Engineer: The target is the minor capsid protein of Salinicoccus roseus: MFVESLVNHINANTDLNVSMNIRTEDSVLLRIAPSSPDPFNMDMQHSKNFSFQILTKHSNQFLAYSWIEQISQLLHGLSYSDIQDDDYNLIVLEETTSPNFVETNSSNQHIYTAIYNAEIIRK

The starting antibody Fv, numbered sequentially along each chain, is: VH: QVQLVESGGVVVQPGGSLRLSCAASGFTFSDHTMHWVRQAPGKGLEWVSLIYRGGYTGHYSDSVKGRFTISRDNSKNSLYLQMNSLRTEDTALYYCAKGRAEPRSAHAMDAWGQGTLVTVSS VL: QSVLTQPPSASGTPGQRVTISCSGSSAIFEYLDVNWYQHLPGTAPKLLIYSNNKRPSGVPDRFSGSKSGTSASLAISGLQSEDEADYYCAAFDFDIGTVFGGGTKLTVL

A model of the two together, with the target as the first chain:
């Protein structure tokens, strides 16, 4: 799946361990977010959009922020051929919500988030 | 047995260029962040740069930024340092170093080569 | 100048406990992991401590690390003559990269 290829790319090019699993410990979560319906393409090419959210959580607020900024900087520098996926090519990656503070939870972990939209096309 | 062997250190004039190589063996090279660290005569250790296992270069030290380029070829188990516009203060023993495989400790350099000497003088 | 400050030298006699300090000039150092390296003359540096207080396989348990606030410490108990070396602390900050301390030359008297 394309989202797994994206997680693998982030983990290969940072010192982070991004997962799609919710964890109680300090962690980096990537989860699929609601996306707009696929755009109609008059060229008869069929592209897909999916949105995903990065959530960093850490008891150290500077680290929670640093982790999400590290991912943001990697994704801004992304060459679209850098994502290796068997089924899809990436066309566009957009940061639709820049890194921002969400909350400090009851376990004293500070949470930051950013949201991205990826446009992909079947090979 | 983990081995890192640096090569390419020679005497070069200021303004010159030089490419260092590091050959890795005894571990899965493509799983590790790799580093260059140098030590000038009579000085301490100075980190130069790193490159992640996927090939992203996060940073260079300010002393080399814009002049040095780190690269890797995972198919050849090799790390490189292209050094341009060399200055006398770049004279140092240059070490290749392997980061730990675990992401949260990837900046701890748990294996080092013996170094290759670069001398920049007229 | 290094942003990590170490004393330039330390000394002890065999069997003593010696500590080497590493102080960050910035509050962000409180949040960074600290690594320690031993550098014996004529050899490559060796990792002694990673992640503030963890020992790699093969490092004797008389070496220990700790960190509190903006200060980190390497402790060497049961000092031996072979411990005479240079010791460096290091930390990685995403914005500036890895910074080494200036190093501490340990002499065993």
């Amino acid at each position: 799946m394309f989202v797994e290829s994206l997680v693998n790319h982030i983990n290969a090019n940072t010192d982070l361990n991004v997962s799609m699993n919710i964890r109680t410990e300090d962690s980096v979560l990537l989860r699929i977010a609601p996306s707009s319906p696929d755009p109609f393409n008059m060229d008869m090419q069929h592209s897909k959009n999916f949105s995903f959210q990065i959530l960093t959580k850490h008891s150290n607020q500077f680290l929670a922020y640093s982790w999400i900024e590290q991912i943001s900087q990697l994704l801004h520098g992304l060459s679209y051929s850098d994502i290796q996926d068997d089924d899809y090519n990436l066309i566009v990656l957009e940061e639709t919500t820049s890194p921002n503070f969400v909350e400090t939870n009851s376990s004293n972990q500070h949470i930051y988030t950013a949201i991205y939209n990826a446009e992909i096309i079947r090979k | 047995q983990v081995q890192l062997v640096e090569s390419g250190g020679v005497v070069v004039q200021p303004g010159g260029s030089l490419r260092l190589s590091c050959a890795a063996s005894g571990f899965t090279f493509s799983d590790h962040t790799m580093h260059w660290v140098r030590q000038a005569p009579g000085k301490g250790l100075e980190w130069v740069s790193l490159i992640y296992r996927g090939g992203y270069t996060g940073h260079y030290s300010d002393s080399v930024k814009g002049r040095f380029t780190i690269s890797r070829d995972n198919s050849k188990n090799s790390l490189y340092l292209q050094m341009n516009s060399l200055r006398t203060e770049d004279t140092a023993l240059y070490y290749c170093a392997k980061g730990r495989a675990e992401p949260r400790s990837a900046h701890a350099m748990d294996a080092w080569g013996q170094g290759t000497l670069v001398t920049v003088s007229s | 100048q290094s942003v990590l400050t170490q004393p330039p030298s330390a000394s002890g006699t065999p069997g003593q406990r010696v500590t080497i300090s590493c102080s960050g000039s910035s509050a962000i150092f409180e949040y960074l992991d600290v690594n320690w390296y031993q550098h014996l003359p004529g050899t490559a540096p060796k990792l002694l401590i990673y992640s503030n207080n963890k020992r790699p396989s093969g490092v004797p348990d008389r070496f220990s690390g700790s960190k509190s606030g903006t200060s980190a410490s390497l402790a060497i108990s049961g000092l031996q003559s072979e411990d005479e070396a240079d010791y460096y602390c290091a930390a990685f900050d995403f914005d500036i990269g890895t910074v080494f301390g200036g190093g501490t030359k340990l002499t065993v008297l």

Analyst: Every structure and effect here is a computed prediction, with no experimental confirmation.

Engineer: Briefly: VH Y52K together with VL F94P, and binding?

Analyst: They are predicted to impair it severely, so the starting design stays as the template. VH Tyr52, in CDR-H2, lies against target Asn13, Thr14 and Asp15, while VL Phe94, in CDR-L3, rests on target Gln70 and Gln73. With both rings gone, the antibody cannot be placed reliably, and neither swap can be blamed alone.

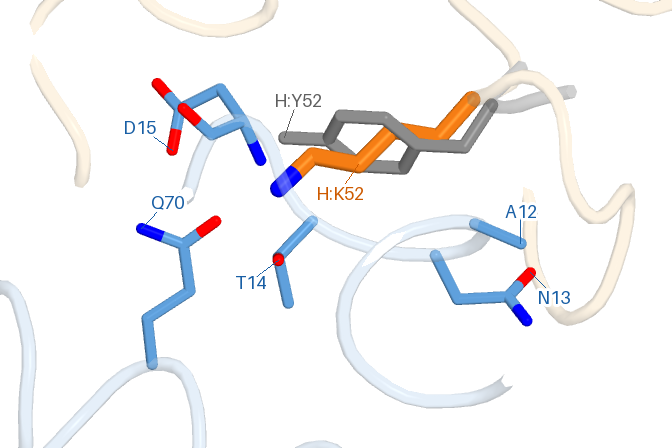
VH Y52K is overlaid on the template's pose near target Asn13, Thr14 and Asp15, with the old side chain gray, the new one orange and target residues blue. Each close-up shows one of several predicted models, with close polar atoms joined by dashes; the text goes by what most predictions agree on, which may be fewer bonds.

Engineer: Would VL D95F disrupt binding to the target?

Analyst: No, it enhances predicted binding, and this variant becomes the template. VL Asp95 has no lasting contact, whereas phenylalanine reaches Tyr65, Ser66 and Glu69 on a target helix. The ring probably buries more surface, and removing a negative charge near Glu69 may also help.

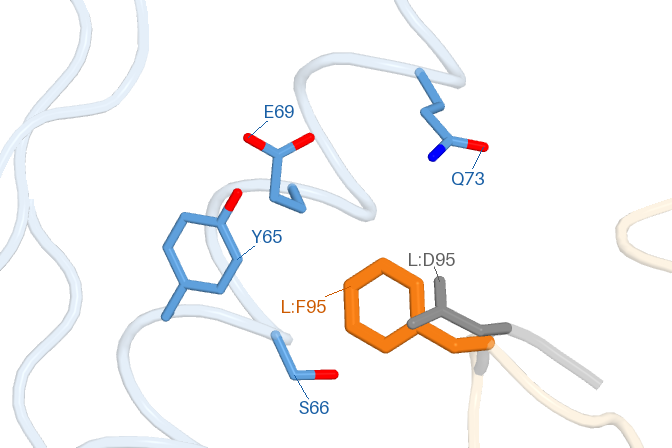
VL D95F is shown with target Tyr65, Ser66, Glu69 and Gln73.

Engineer: Say what VL F94N does to the interaction with the target.

Analyst: Nothing notable; the modelled interaction holds, and the template keeps VL Phe94. That ring spans target Glu69, Gln70 and Gln73, while asparagine meets only Gln70. VH Tyr52 gains a hydrogen bond to target Gln70, which may offset the lost packing.

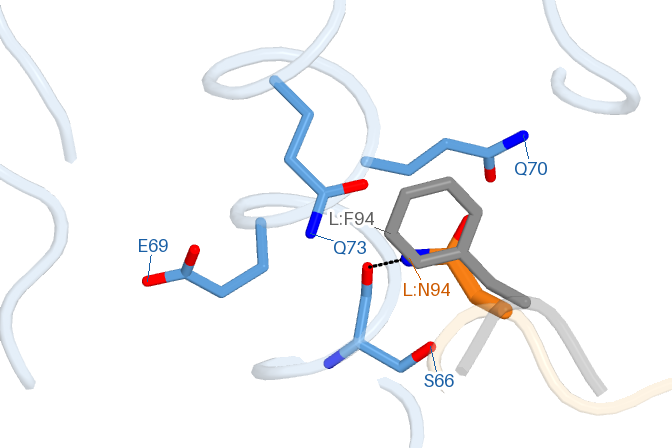
VL F94N is shown with target Glu69, Gln70 and Gln73.

Engineer: Briefly: VL F94L and binding?

Analyst: It impairs predicted binding, so the template stands. Leucine keeps target Gln70 and adds Ser66 but gives up Glu69 and Gln73, and VH Tyr52 gains a hydrogen bond to target Asp15. Asparagine sheds the same packing at no evident cost, so the contacts don't fully explain this result.

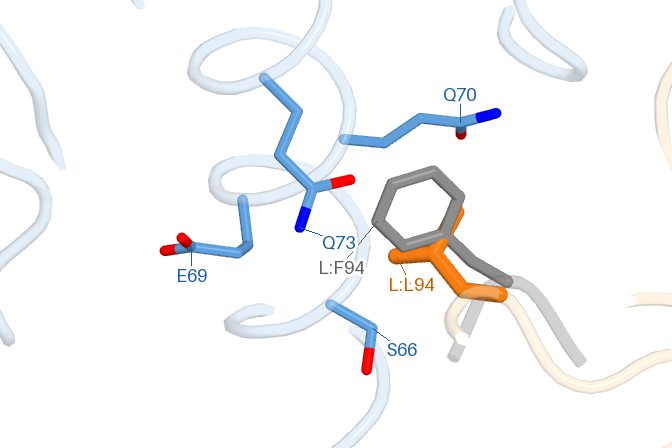
VL F94L appears beside target Ser66, Glu69, Gln70 and Gln73.

Engineer: Would VL Y31H disrupt binding?

Analyst: No, computed binding looks undisturbed, though the swap isn't kept. VL Tyr31, in CDR-L1, sits against target Asn60, Phe62 and Leu63. Histidine loses Leu63, retains the others and hydrogen-bonds to Asn60, apparently an even trade of nonpolar contact for polar.

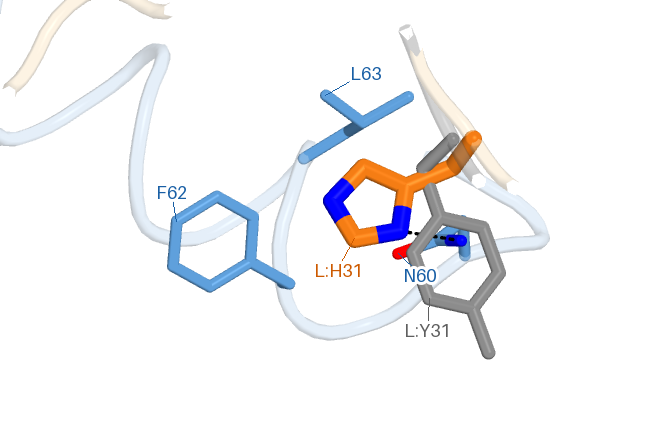
VL Y31H is shown with target Asn60, Phe62 and Leu63.

Engineer: Say what VL D93R plus VL F94Q does to the interaction.

Analyst: The pair greatly loosens the predicted interaction and is dropped. Neither aspartate nor arginine at VL 93 touches the target consistently. Glutamine at VL 94 keeps target Gln70, trades Glu69 and Gln73 for Ser66, and hydrogen-bonds to that serine's backbone. Farther off, VH Tyr56 gains packing and a hydrogen bond with target Asp82, while the VH Gly55 backbone loses its bond to target Asn13. The charge reversal and the lost ring can't be judged separately.

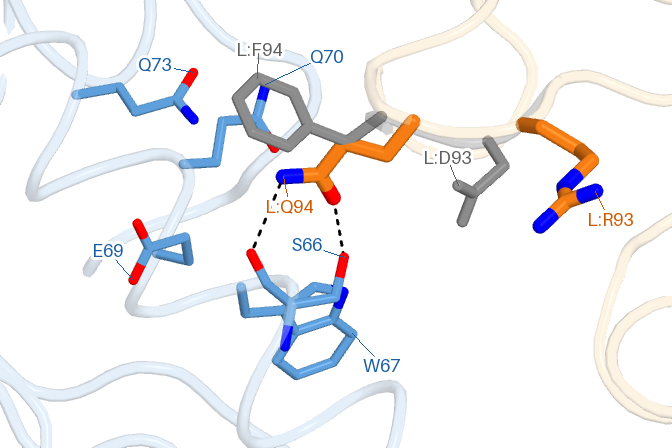
VL D93R and VL F94Q appear with target Ser66, Glu69, Gln70 and Gln73.

Engineer: Briefly: VL F94K and binding?

Analyst: It is expected to impair it badly, so VL Phe94 stays. Of the ring's target partners, lysine retains only Gln70, and neighboring VL Phe95 loses target Glu69 too. No salt bridge to that glutamate appears. A flexible, charged side chain may unsettle the loop's fit against the helix.

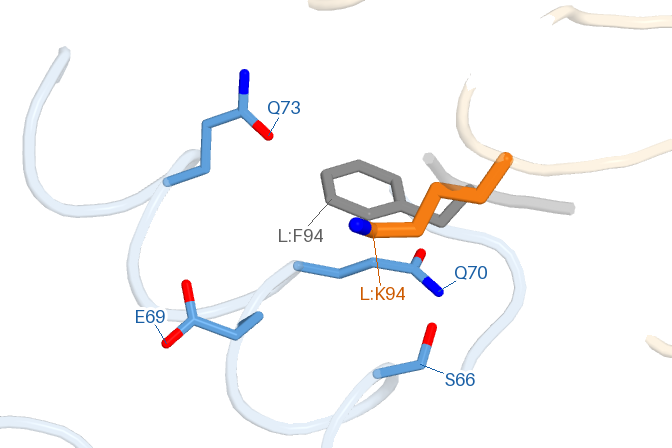
VL F94K is shown with target Glu69, Gln70 and Gln73.

Engineer: Would VH Y52S disrupt binding?

Analyst: Yes, predicted binding weakens, and the template keeps tyrosine. Its ring covers target Asn13, Thr14 and Asp15, whereas serine reaches only Asn13, with a hydrogen bond. VH Tyr56 picks up target His9, Gly77 and Leu78, but that seems too little to replace the ring's broad coverage.

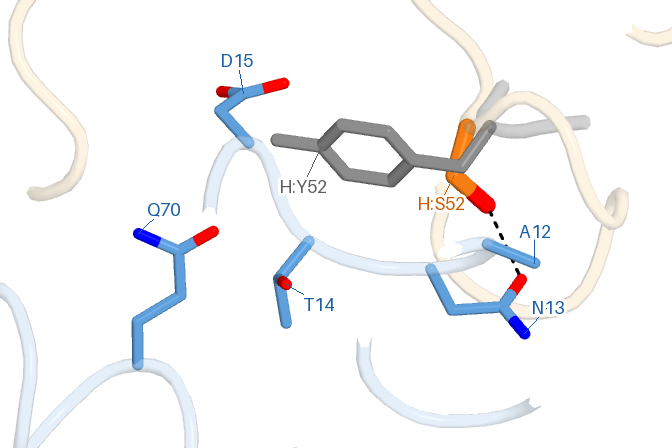
VH Y52S appears beside target Asn13, Thr14 and Asp15.

Engineer: Say what VH G54P does to the interaction.

Analyst: It loosens the modelled interaction drastically and is discarded. VH Gly54, in CDR-H2, forms a backbone-to-backbone hydrogen bond with target Ala12; with proline, no dependable binding arrangement emerges. Proline lacks an amide hydrogen and restricts backbone angles, so the loop may need a shape that glycine adopts easily.

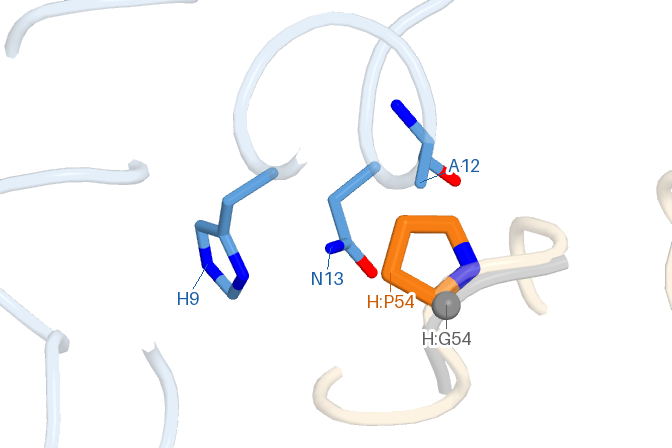
VH G54P is overlaid on the template's pose near target His9, Ala12 and Asn13.

Engineer: Briefly: VH R104Y and binding?

Analyst: It improves predicted binding and joins VL D95F in the template. VH Arg104, in CDR-H3, only grazes target Asp15, Asp26 and Trp67. Tyrosine settles against target Leu16, Asn17 and Trp67 and hydrogen-bonds to the Asn17 backbone, while its own backbone bonds to Asp15. The backbones of VH Ser105 and Ala106 also bond to target Asp15, and VH Pro103 meets target Asn17. The ring likely suits this partly nonpolar patch and helps seat the loop.

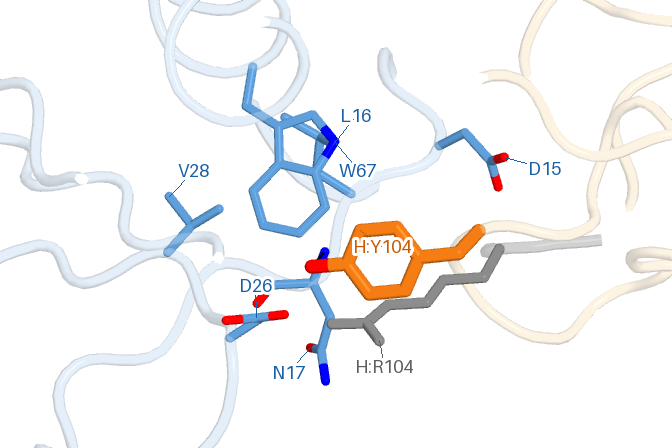
VH R104Y is shown with target Asp15, Leu16, Asn17, Asp26 and Trp67.

Engineer: Would VL F94W disrupt binding?

Analyst: No, binding looks undisturbed in the prediction, and the template is unchanged. Tryptophan keeps phenylalanine's contacts with target Glu69 and Gln70 but loses Gln73. The larger ring finds no new partner, which may be why it adds nothing.

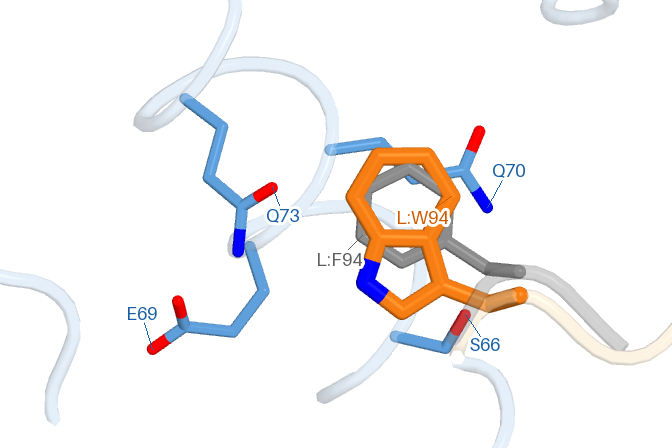
VL F94W appears beside target Glu69, Gln70 and Gln73.

Engineer: Say what VH T57M with VL F94Y does to the interaction.

Analyst: Together they tighten the predicted interaction, and both enter the template. VH Thr57 has no stable contact, and methionine merely brushes target Leu74. VL Tyr94 leaves target Glu69 and Gln73 to lie against Asp15, Ser66, Trp67 and Gln70, hydrogen-bonding to Asp15 through its side chain and Gln70 through its backbone. VH Tyr56 gains target His9 and bonds to the Gly77 and Leu78 backbones, while VH residues 104 to 106 give up some backbone bonds to target Asp15. The new hydroxyl is a plausible contributor, but no variant isolates either swap.

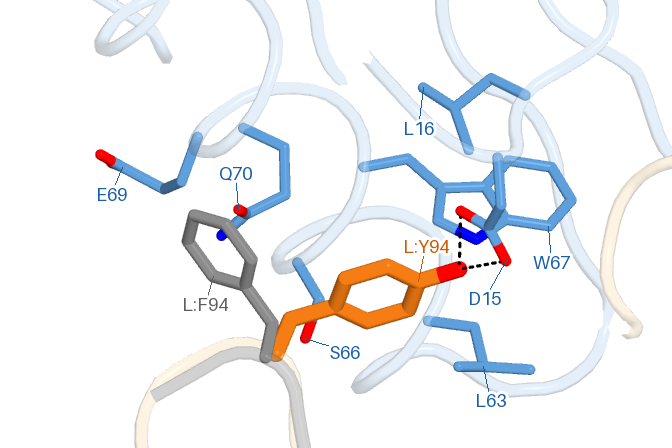
VL F94Y is shown with target Asp15, Ser66, Trp67 and Gln70.

Engineer: Briefly: VH G54L and binding?

Analyst: It sharply impairs computed binding, so glycine stays. Leucine touches target Ala12 but loses glycine's backbone bond to it. VH Tyr56 loses its bond to target Leu78, VL Tyr31 its bond to target Asn60, and VL Ile28 its contact with target Phe62, although CDR-H3 regains its bonds to target Asp15. As with proline, replacing glycine probably distorts a close backbone fit.

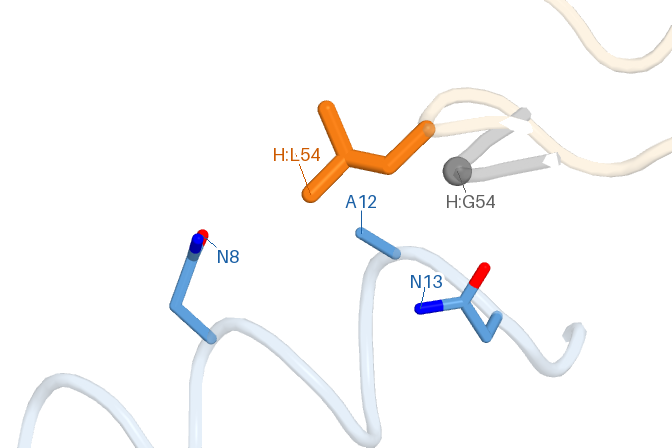
VH G54L appears beside target Asn8, Ala12 and Asn13.

Engineer: Would VH Y104G disrupt binding?

Analyst: Yes, binding is predicted to suffer, and the template keeps tyrosine. Glycine preserves the backbone-to-backbone bond with target Asp15 but loses the packing against Leu16, Asn17 and Trp67 and the bond to Asn17. That suggests the side chain itself matters here.

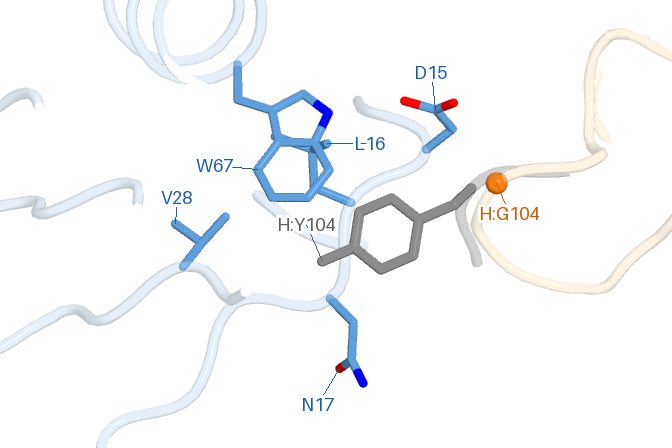
VH Y104G is shown with target Asp15, Leu16, Asn17 and Trp67.

Engineer: Which design is best overall?

Analyst: The template carrying VH T57M, VH R104Y, VL F94Y and VL D95F. It has a confidently modelled interface and is predicted to bind far better than the start: VH: QVQLVESGGVVVQPGGSLRLSCAASGFTFSDHTMHWVRQAPGKGLEWVSLIYRGGYMGHYSDSVKGRFTISRDNSKNSLYLQMNSLRTEDTALYYCAKGRAEPYSAHAMDAWGQGTLVTVSS VL: QSVLTQPPSASGTPGQRVTISCSGSSAIFEYLDVNWYQHLPGTAPKLLIYSNNKRPSGVPDRFSGSKSGTSASLAISGLQSEDEADYYCAAFDYFIGTVFGGGTKLTVL

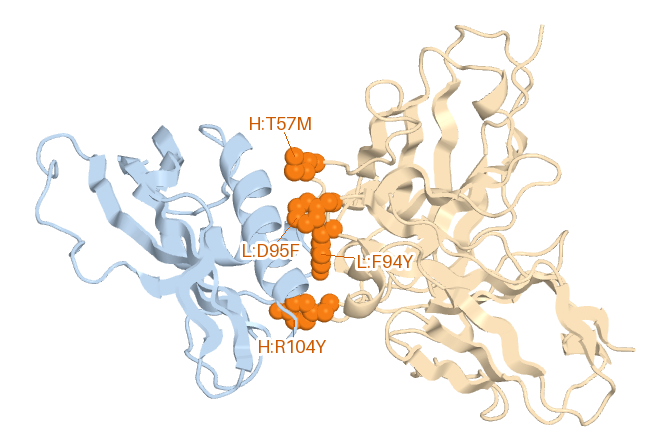
The whole final complex is shown with the target pale blue, the binder pale orange and side chains that differ from the start as orange spheres.

Engineer: What does this target want from a binder?

Analyst: The predictions favor aromatic side chains around the target's Asp15 loop and the helix from Phe62 to Gln70. That means tyrosine at VH 52 across target Asn13 to Asp15, tyrosine at VH 104 against target Leu16, Asn17 and Trp67, and phenylalanine at VL 95 along the helix. They also favor glycine at VH 54 for its backbone bond to target Ala12. VH Tyr56 makes broad contact, though no swap tests it, and VL 31 accepts tyrosine or histidine.

At VL 94, tyrosine is favored when paired with VH Met57, and phenylalanine, tryptophan and asparagine fare about alike. The predictions argue against leucine or lysine there, proline or leucine at VH 54, very small replacements for VH Tyr52 or Tyr104, and the pairings of VL D93R with VL F94Q and VH Y52K with VL F94P.